User: How can a small protein grip a site that combines polar loops, acidic side chains and exposed hydrophobic patches? The target is a flavodoxin-like domain-containing protein from Pseudomonadota, and the binder has 64 residues.

Target: MKLAILVGTMTGTAQLCAQEIELALDGDGVQVETLMMDKLHPSVFARRERVYLICTSTYGQGDVPDNAKAFYQALCSERPGLGGVRYGVFGLGDRTYVETFNFGGKRFDDILSELGAERIGERYTHDASSGTLPEELAVEWARKWLEKVRERLSQPA

Starting binder: QLRLPDHWKDFSREERQQILKVIRESRREAFYANGGRPPPPFYDDGDSPPPQVQNFAYYFRLLR

Reply: It has to replace the water around polar groups with hydrogen bonds of its own while covering the nonpolar surface. Here the binder's first helix lies along target L16, E20 and L23, and its loop at positions 42 to 47 reaches target T9, T11, T13 and T58. All structures and binding outcomes here are computed, and none has been checked by experiment.

User: What does L2I+Q17K+D47K do to the starting binder?

Reply: Predicted binding is essentially unchanged, so the start remains the best design so far. Binder I2 keeps its backbone hydrogen bond to target T11 and also touches T13 and L16. Binder K17 rests on target L23, and K47 lies against target Y97 as the aspartate does. The added contacts bring no evident gain.

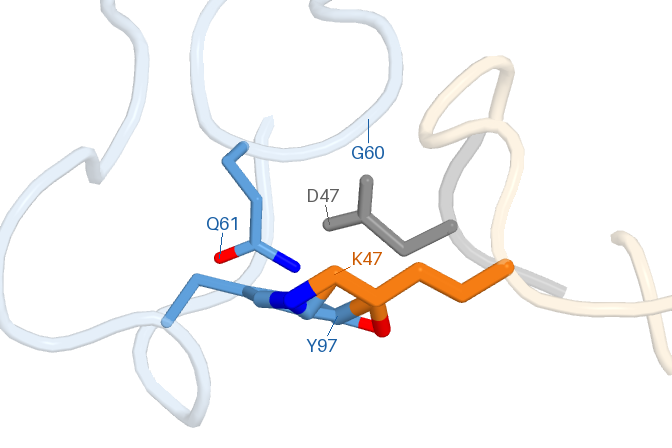
D47K near target G60, Q61 and Y97, with the earlier binder overlaid on the new pose; old side chains are gray, new ones orange and target residues blue. Only one of the repeated predictions is pictured each time, with dashes for its possible hydrogen bonds; the text counts only contacts that most of the models share.

User: What about F31V+D45N+D47K?

Reply: Predicted affinity rises sharply, and all three swaps are carried forward. Binder V31 still covers target L133 but leaves G131, while K47 has no stable partner. Replacing binder D45 removes a negative charge beside target D94, and N45 forms a backbone hydrogen bond with target G60. Binder R27 also gains a hydrogen bond to target T13. The loop may sit better, but no single swap can take the credit.

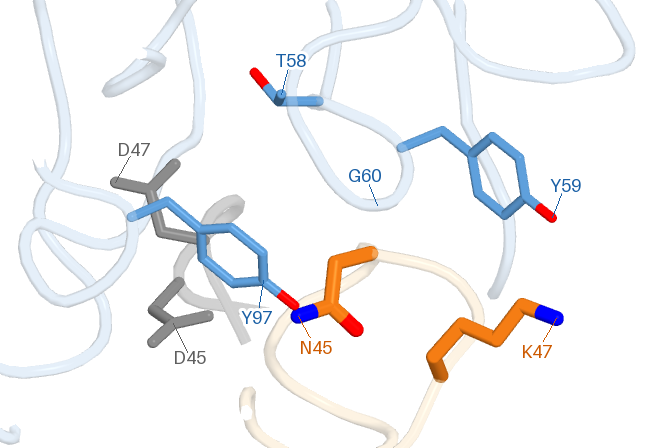
D45N and D47K near target T58, Y59, G60 and Y97, with the earlier binder overlaid.

User: How does F42L+P50D+Q52I compare with that design?

Reply: It is predicted to impair binding severely. Binder position 42 loses its backbone hydrogen bond to target T13, position 50 leaves target Y97, and I52 makes no lasting contact. Hydrogen bonds from binder P41 and R27 disappear too, suggesting that the loop's shape is disturbed.

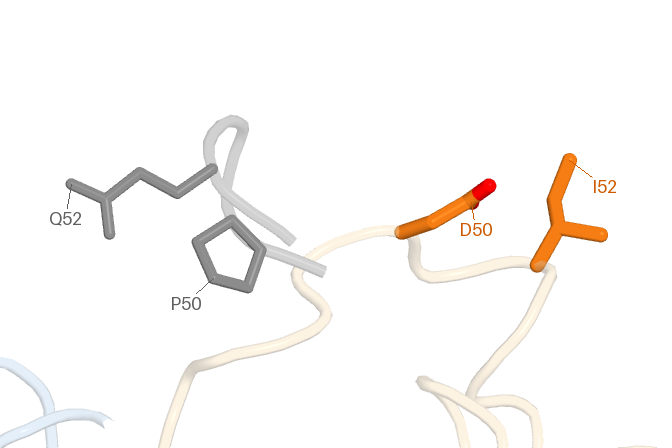
P50D and Q52I with the earlier binder overlaid and no target residue close enough to draw.

User: And L20I+D44L?

Reply: Predicted binding is greatly reduced. In the best design so far, binder D44 hydrogen-bonds to target T9 and S57 and to the backbone of M10, T11, T13 and A14. Such loops typically cradle the flavin's phosphate in flavodoxins, so a carboxylate plausibly mimics it. Leucine loses this whole network and the binder shifts, although I20 still touches target E20 and L23.

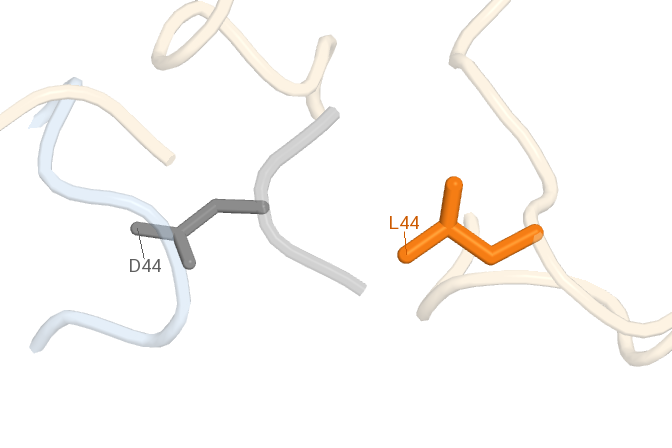
D44L with the earlier binder overlaid and no target residue within drawing range.

User: What happens with Q1L+L20F?

Reply: Predicted affinity falls. Binder L1 loses the glutamine's faint contact with target M10 and T11, and F20 trades target E20 for L16. Despite new contacts from binder Q54 and F56, the hydrogen bonds from binder L2 to target T11 and binder W8 to target Q19 are lost. Either swap could be unsettling the N-terminal segment.

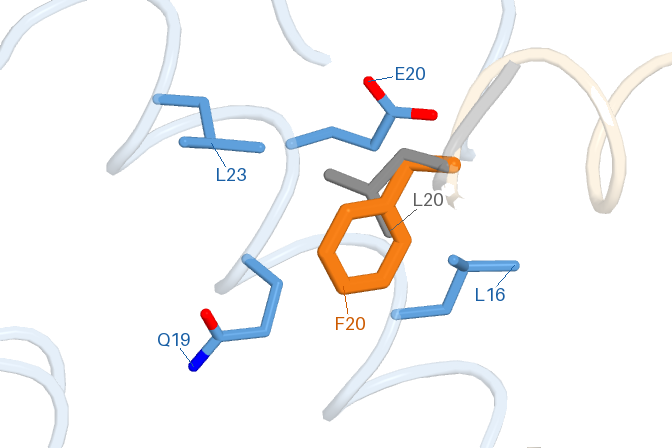
L20F among target L16, Q19, E20 and L23.

User: How does L2F+K9G+N45D fare?

Reply: It is predicted to be tolerated, with no gain to carry forward. Binder F2 keeps the backbone bond to target T11, and position 9 is off the interface either way. Binder D45 is again near target D94 but retains the bond to G60, which suggests that relieving charge repulsion does not by itself explain the earlier gain.

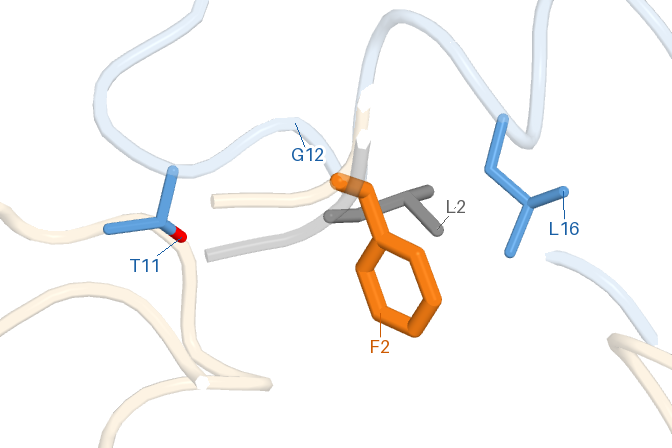
L2F beside target T11, G12 and L16.

User: What follows from L4H+V31W?

Reply: Predicted affinity drops steeply. Binder H4 loses the leucine's contact with target Q15 and Q19, while W31 touches target G131 instead of L133. The binder moves, and its L2 lets go of target T11. A more polar residue at one edge, a bulkier one at the other, or both may be responsible.

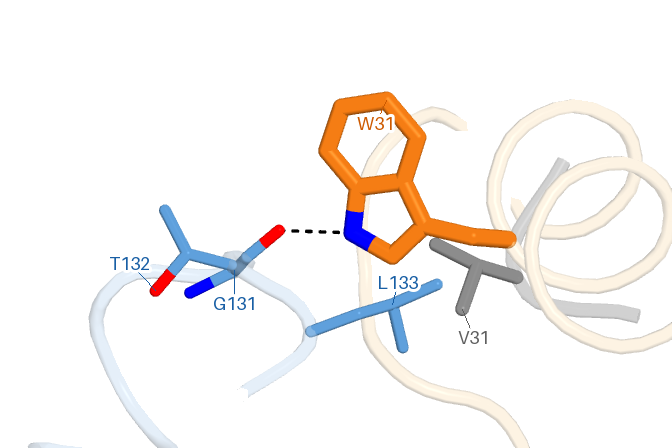
V31W beside target G131, T132 and L133.

User: What about L20K+D44L?

Reply: The pair is predicted to be very damaging. No reliable bound arrangement emerges, so the new contacts are unknown. Losing the binder's D44 carboxylate is a likely cause, and lysine may also suit the surface around target L23 poorly.

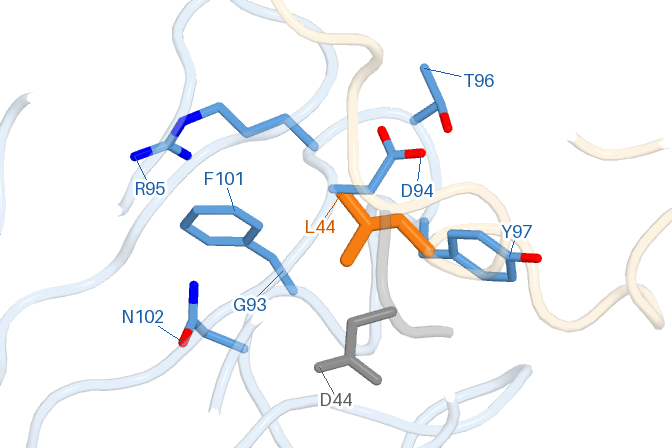
D44L, with the variant overlaid on the earlier pose, near target G93, D94, R95, Y97 and F101.

User: And L4A+D44N?

Reply: Predicted binding is again much reduced. Binder A4 no longer reaches target Q15 and Q19, and N44 finds no stable partner as the binder shifts. Asparagine has aspartate's size without its charge, so the charge probably matters, though L4A could share the blame.

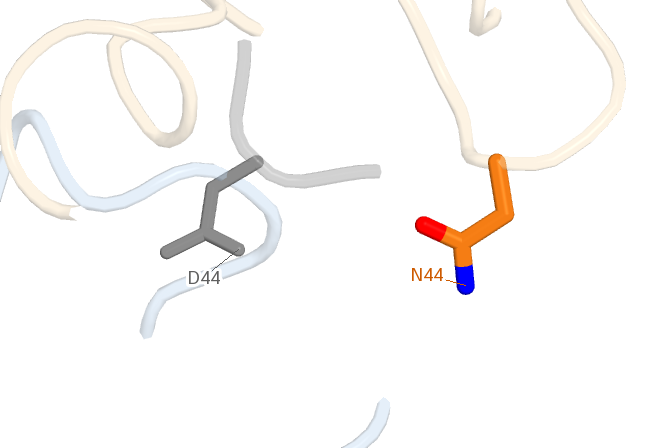
D44N with the earlier binder overlaid and no target residue near enough to show.

User: What does Q17R+G46V do?

Reply: It is predicted to improve binding and becomes the best design so far. Binder R17 lies against target L23, which the glutamine only grazes. V46 merely brushes target M10, T11 and Y59, but its neighbour K47 gains a salt bridge to target D66. Valine may restrict the loop in a way that aims the lysine there.

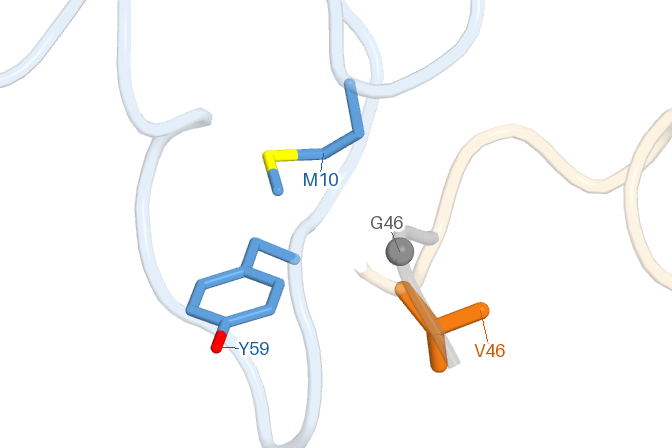
G46V beside target M10 and Y59.

User: How does R13Y+L20A+F42S compare?

Reply: Predicted affinity falls a long way, and no dependable complex is modelled. The swaps remove the arginine that pairs with target D26, shrink the side chain covering target L23, and replace the ring of a residue whose backbone bonds to target T13. Their effects cannot be separated.

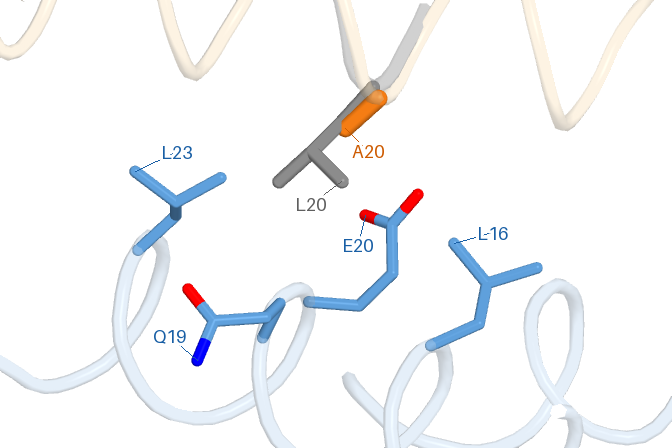
L20A near target L16, Q19, E20 and L23.

User: What about P41T+Y43V+N45Q?

Reply: Predicted binding stays about level, so these swaps are not kept. Binder T41 loses the backbone bond to target T11, while V43 still touches target A128. The longer Q45 hydrogen-bonds to target T58, D94 and T100, but binder D44 gives up its bonds to target T9 and T13. Gains and losses seem to cancel.

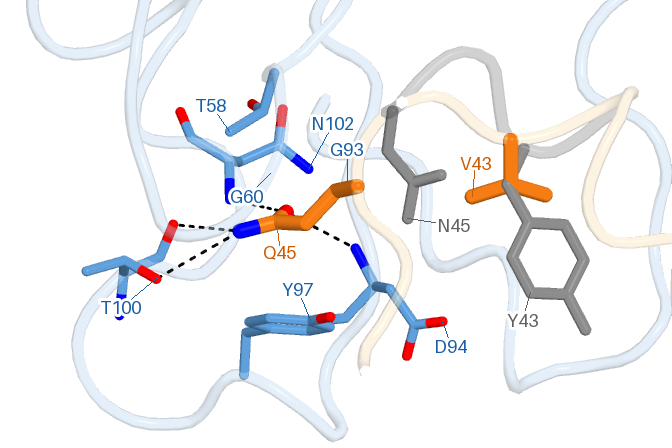
N45Q and Y43V with target T58, G60, D94, Y97 and T100.

User: And L20Q+D44Q?

Reply: This is predicted to impair binding heavily. Binder Q20 hydrogen-bonds to target E20 and the L16 backbone, but Q44 only touches target G93. The binder shifts, and its R27, P41 and F42 lose their hydrogen bonds. A longer, neutral amide apparently cannot stand in for aspartate.

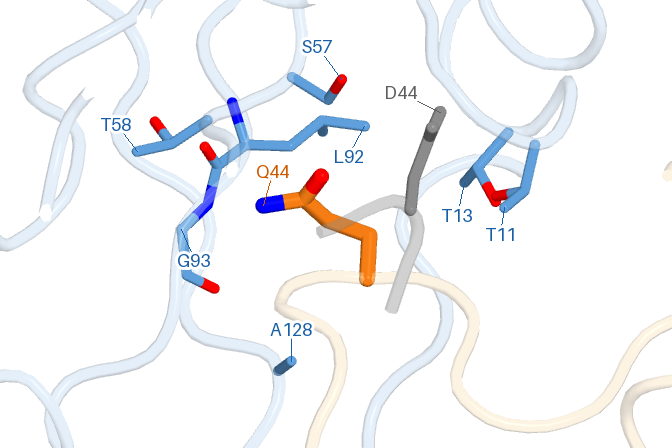
D44Q near target T11, T13, S57, T58 and G93.

User: What comes of S26I+F42L?

Reply: Predicted binding is strongly reduced, and the contacts do not show why. Binder position 26 has no stable target partner before or after, and L42 keeps the backbone bond to target T13. An effect on the binder's own packing is possible.

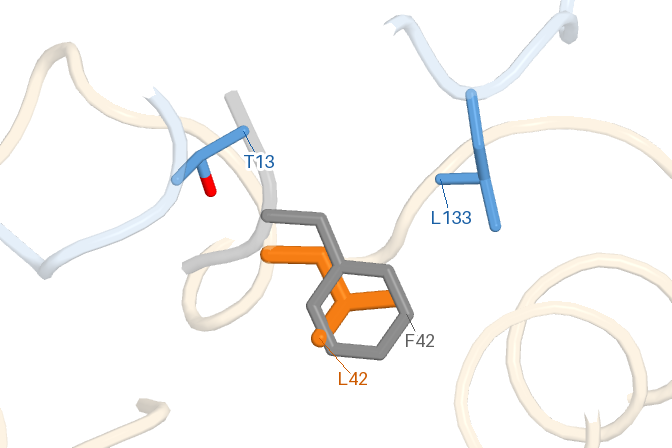
F42L beside target T13 and L133.

User: How about R27V+V46L?

Reply: A large fall in affinity is predicted. Binder R27 hydrogen-bonds to target T13, lies over L16 and pairs with E135, whereas the short, uncharged valine only touches target L133. Binder L46 gains a backbone bond to target Y97, but D44 loses bonds to target M10 and T13. Both helix and loop therefore appear less well anchored.

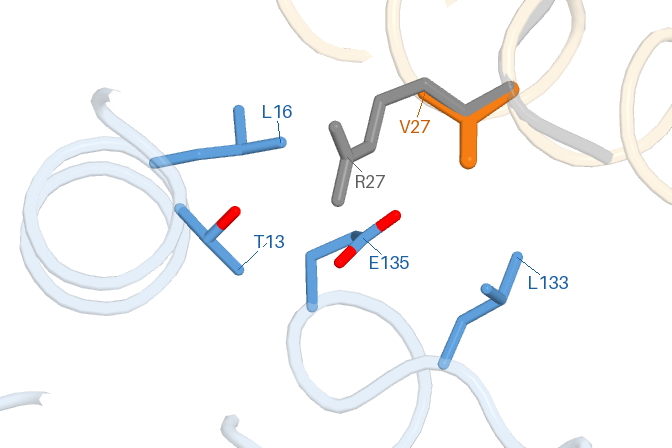
R27V among target T13, L16, L133 and E135.

User: What does L20I+R27F do?

Reply: It is predicted to be highly damaging, with no trustworthy bound structure. L20I is chemically modest, so suspicion falls more on binder F27, whose ring cannot replace arginine's polar bonds to target T13 and E135.

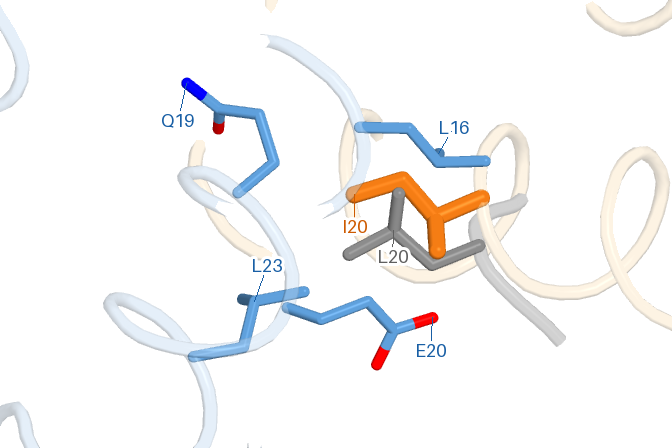
L20I near target L16, Q19, E20 and L23.

User: And R16Q+L20V+K47R?

Reply: Predicted binding is improved, making this the best design so far. Binder Q16 gives up the salt bridge to target E22 and rests on L23, while binder R13 takes over that bridge. The smaller V20 leaves target Q19 but keeps E20 and L23. Binder R47 retains the pairing with target D66, adds a hydrogen bond to Y59 and touches M10. Its broad guanidinium group plausibly helps, though no trial isolates it.

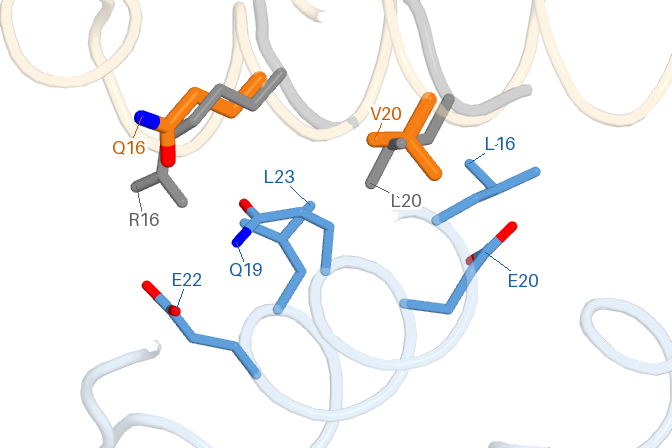
L20V and R16Q with target L16, Q19, E20, E22 and L23.

User: What happens with F42A+N45T+S48G?

Reply: Predicted affinity falls markedly. Binder A42 loses the backbone bond to target T13, T45 loses the one to target G60, and position 48 remains without a stable partner. Binder R27 also leaves target T13 and L16, hinting that the phenylalanine supports the surrounding structure.

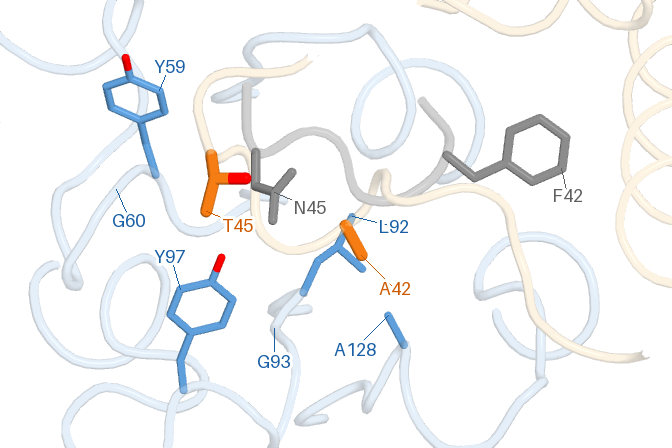
N45T and F42A near target Y59, G60, Y97 and A128, with the earlier binder overlaid.

User: What about Q1M+N45T+S48G?

Reply: Predicted binding is reduced, though by less. Binder M1 touches target T9 and N67 instead of T11, T45 keeps the bond to target G60, and G48 skims target T11. These contacts do not clearly explain the decline. Since both trials share N45T+S48G, the comparison points to F42A for the larger loss, although position 1 also differs.

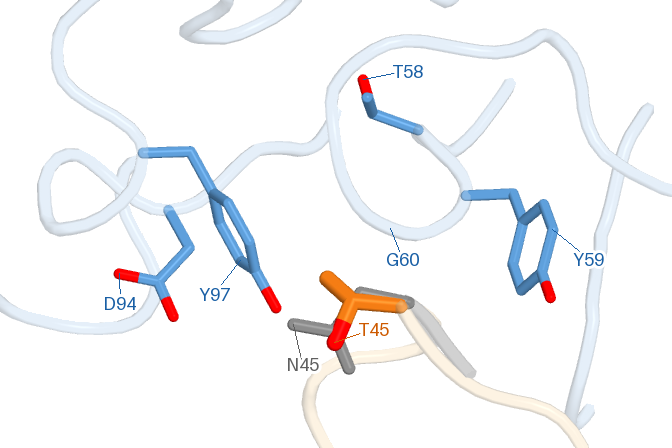
N45T near target T58, Y59, G60, D94 and Y97.

User: Which design is best overall?

Reply: It carries R16Q+Q17R+L20V+F31V+D45N+G46V+D47R. Its predicted binding is far better than the start's, and its interface is modelled with confidence.

Final binder: QLRLPDHWKDFSREEQRQIVKVIRESRREAVYANGGRPPPPFYDNVRSPPPQVQNFAYYFRLLR

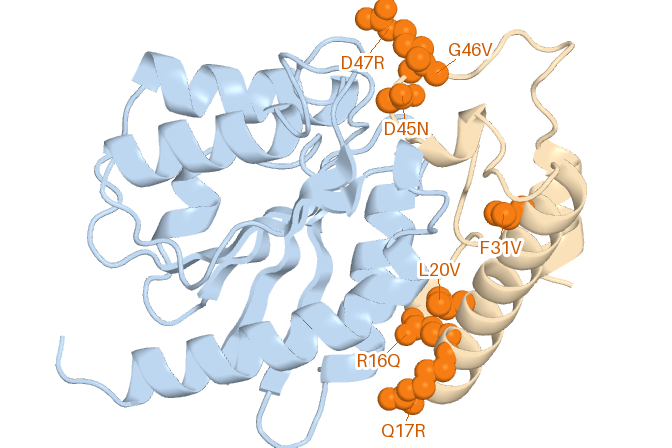
The whole final complex, with the target pale blue, the binder pale orange and side chains that differ from the start as orange spheres.

User: So what does this target want from a binder?

Reply: The predictions favor an aspartate at binder position 44, bonded to target T9 through A14 and S57. Around it, they favor phenylalanine at 42, backbone bonds from binder positions 2, 41, 42 and 45, and arginine at 47 reaching target Y59 and D66. The side chains at 2, 43 and 45 appear to allow some variation.

Along the binder's helix, they favor positive charges facing target acids: R13 with E22 and D26, R24 with E20, R27 with E135, and R28 with E136. Modest hydrophobic side chains suit the remaining surface, with binder L4 on target Q15 and Q19, V20 on target L23, and V31 on target L133.

The predictions argue against replacing binder D44, even with an amide, or replacing R27, F42 or L4. Every such design loses heavily, though always with other swaps present. Tryptophan at 31 and aromatic or polar residues at 20 also look risky, and extra contacts seem to offer little when they come at the expense of the aspartate's hydrogen bonds.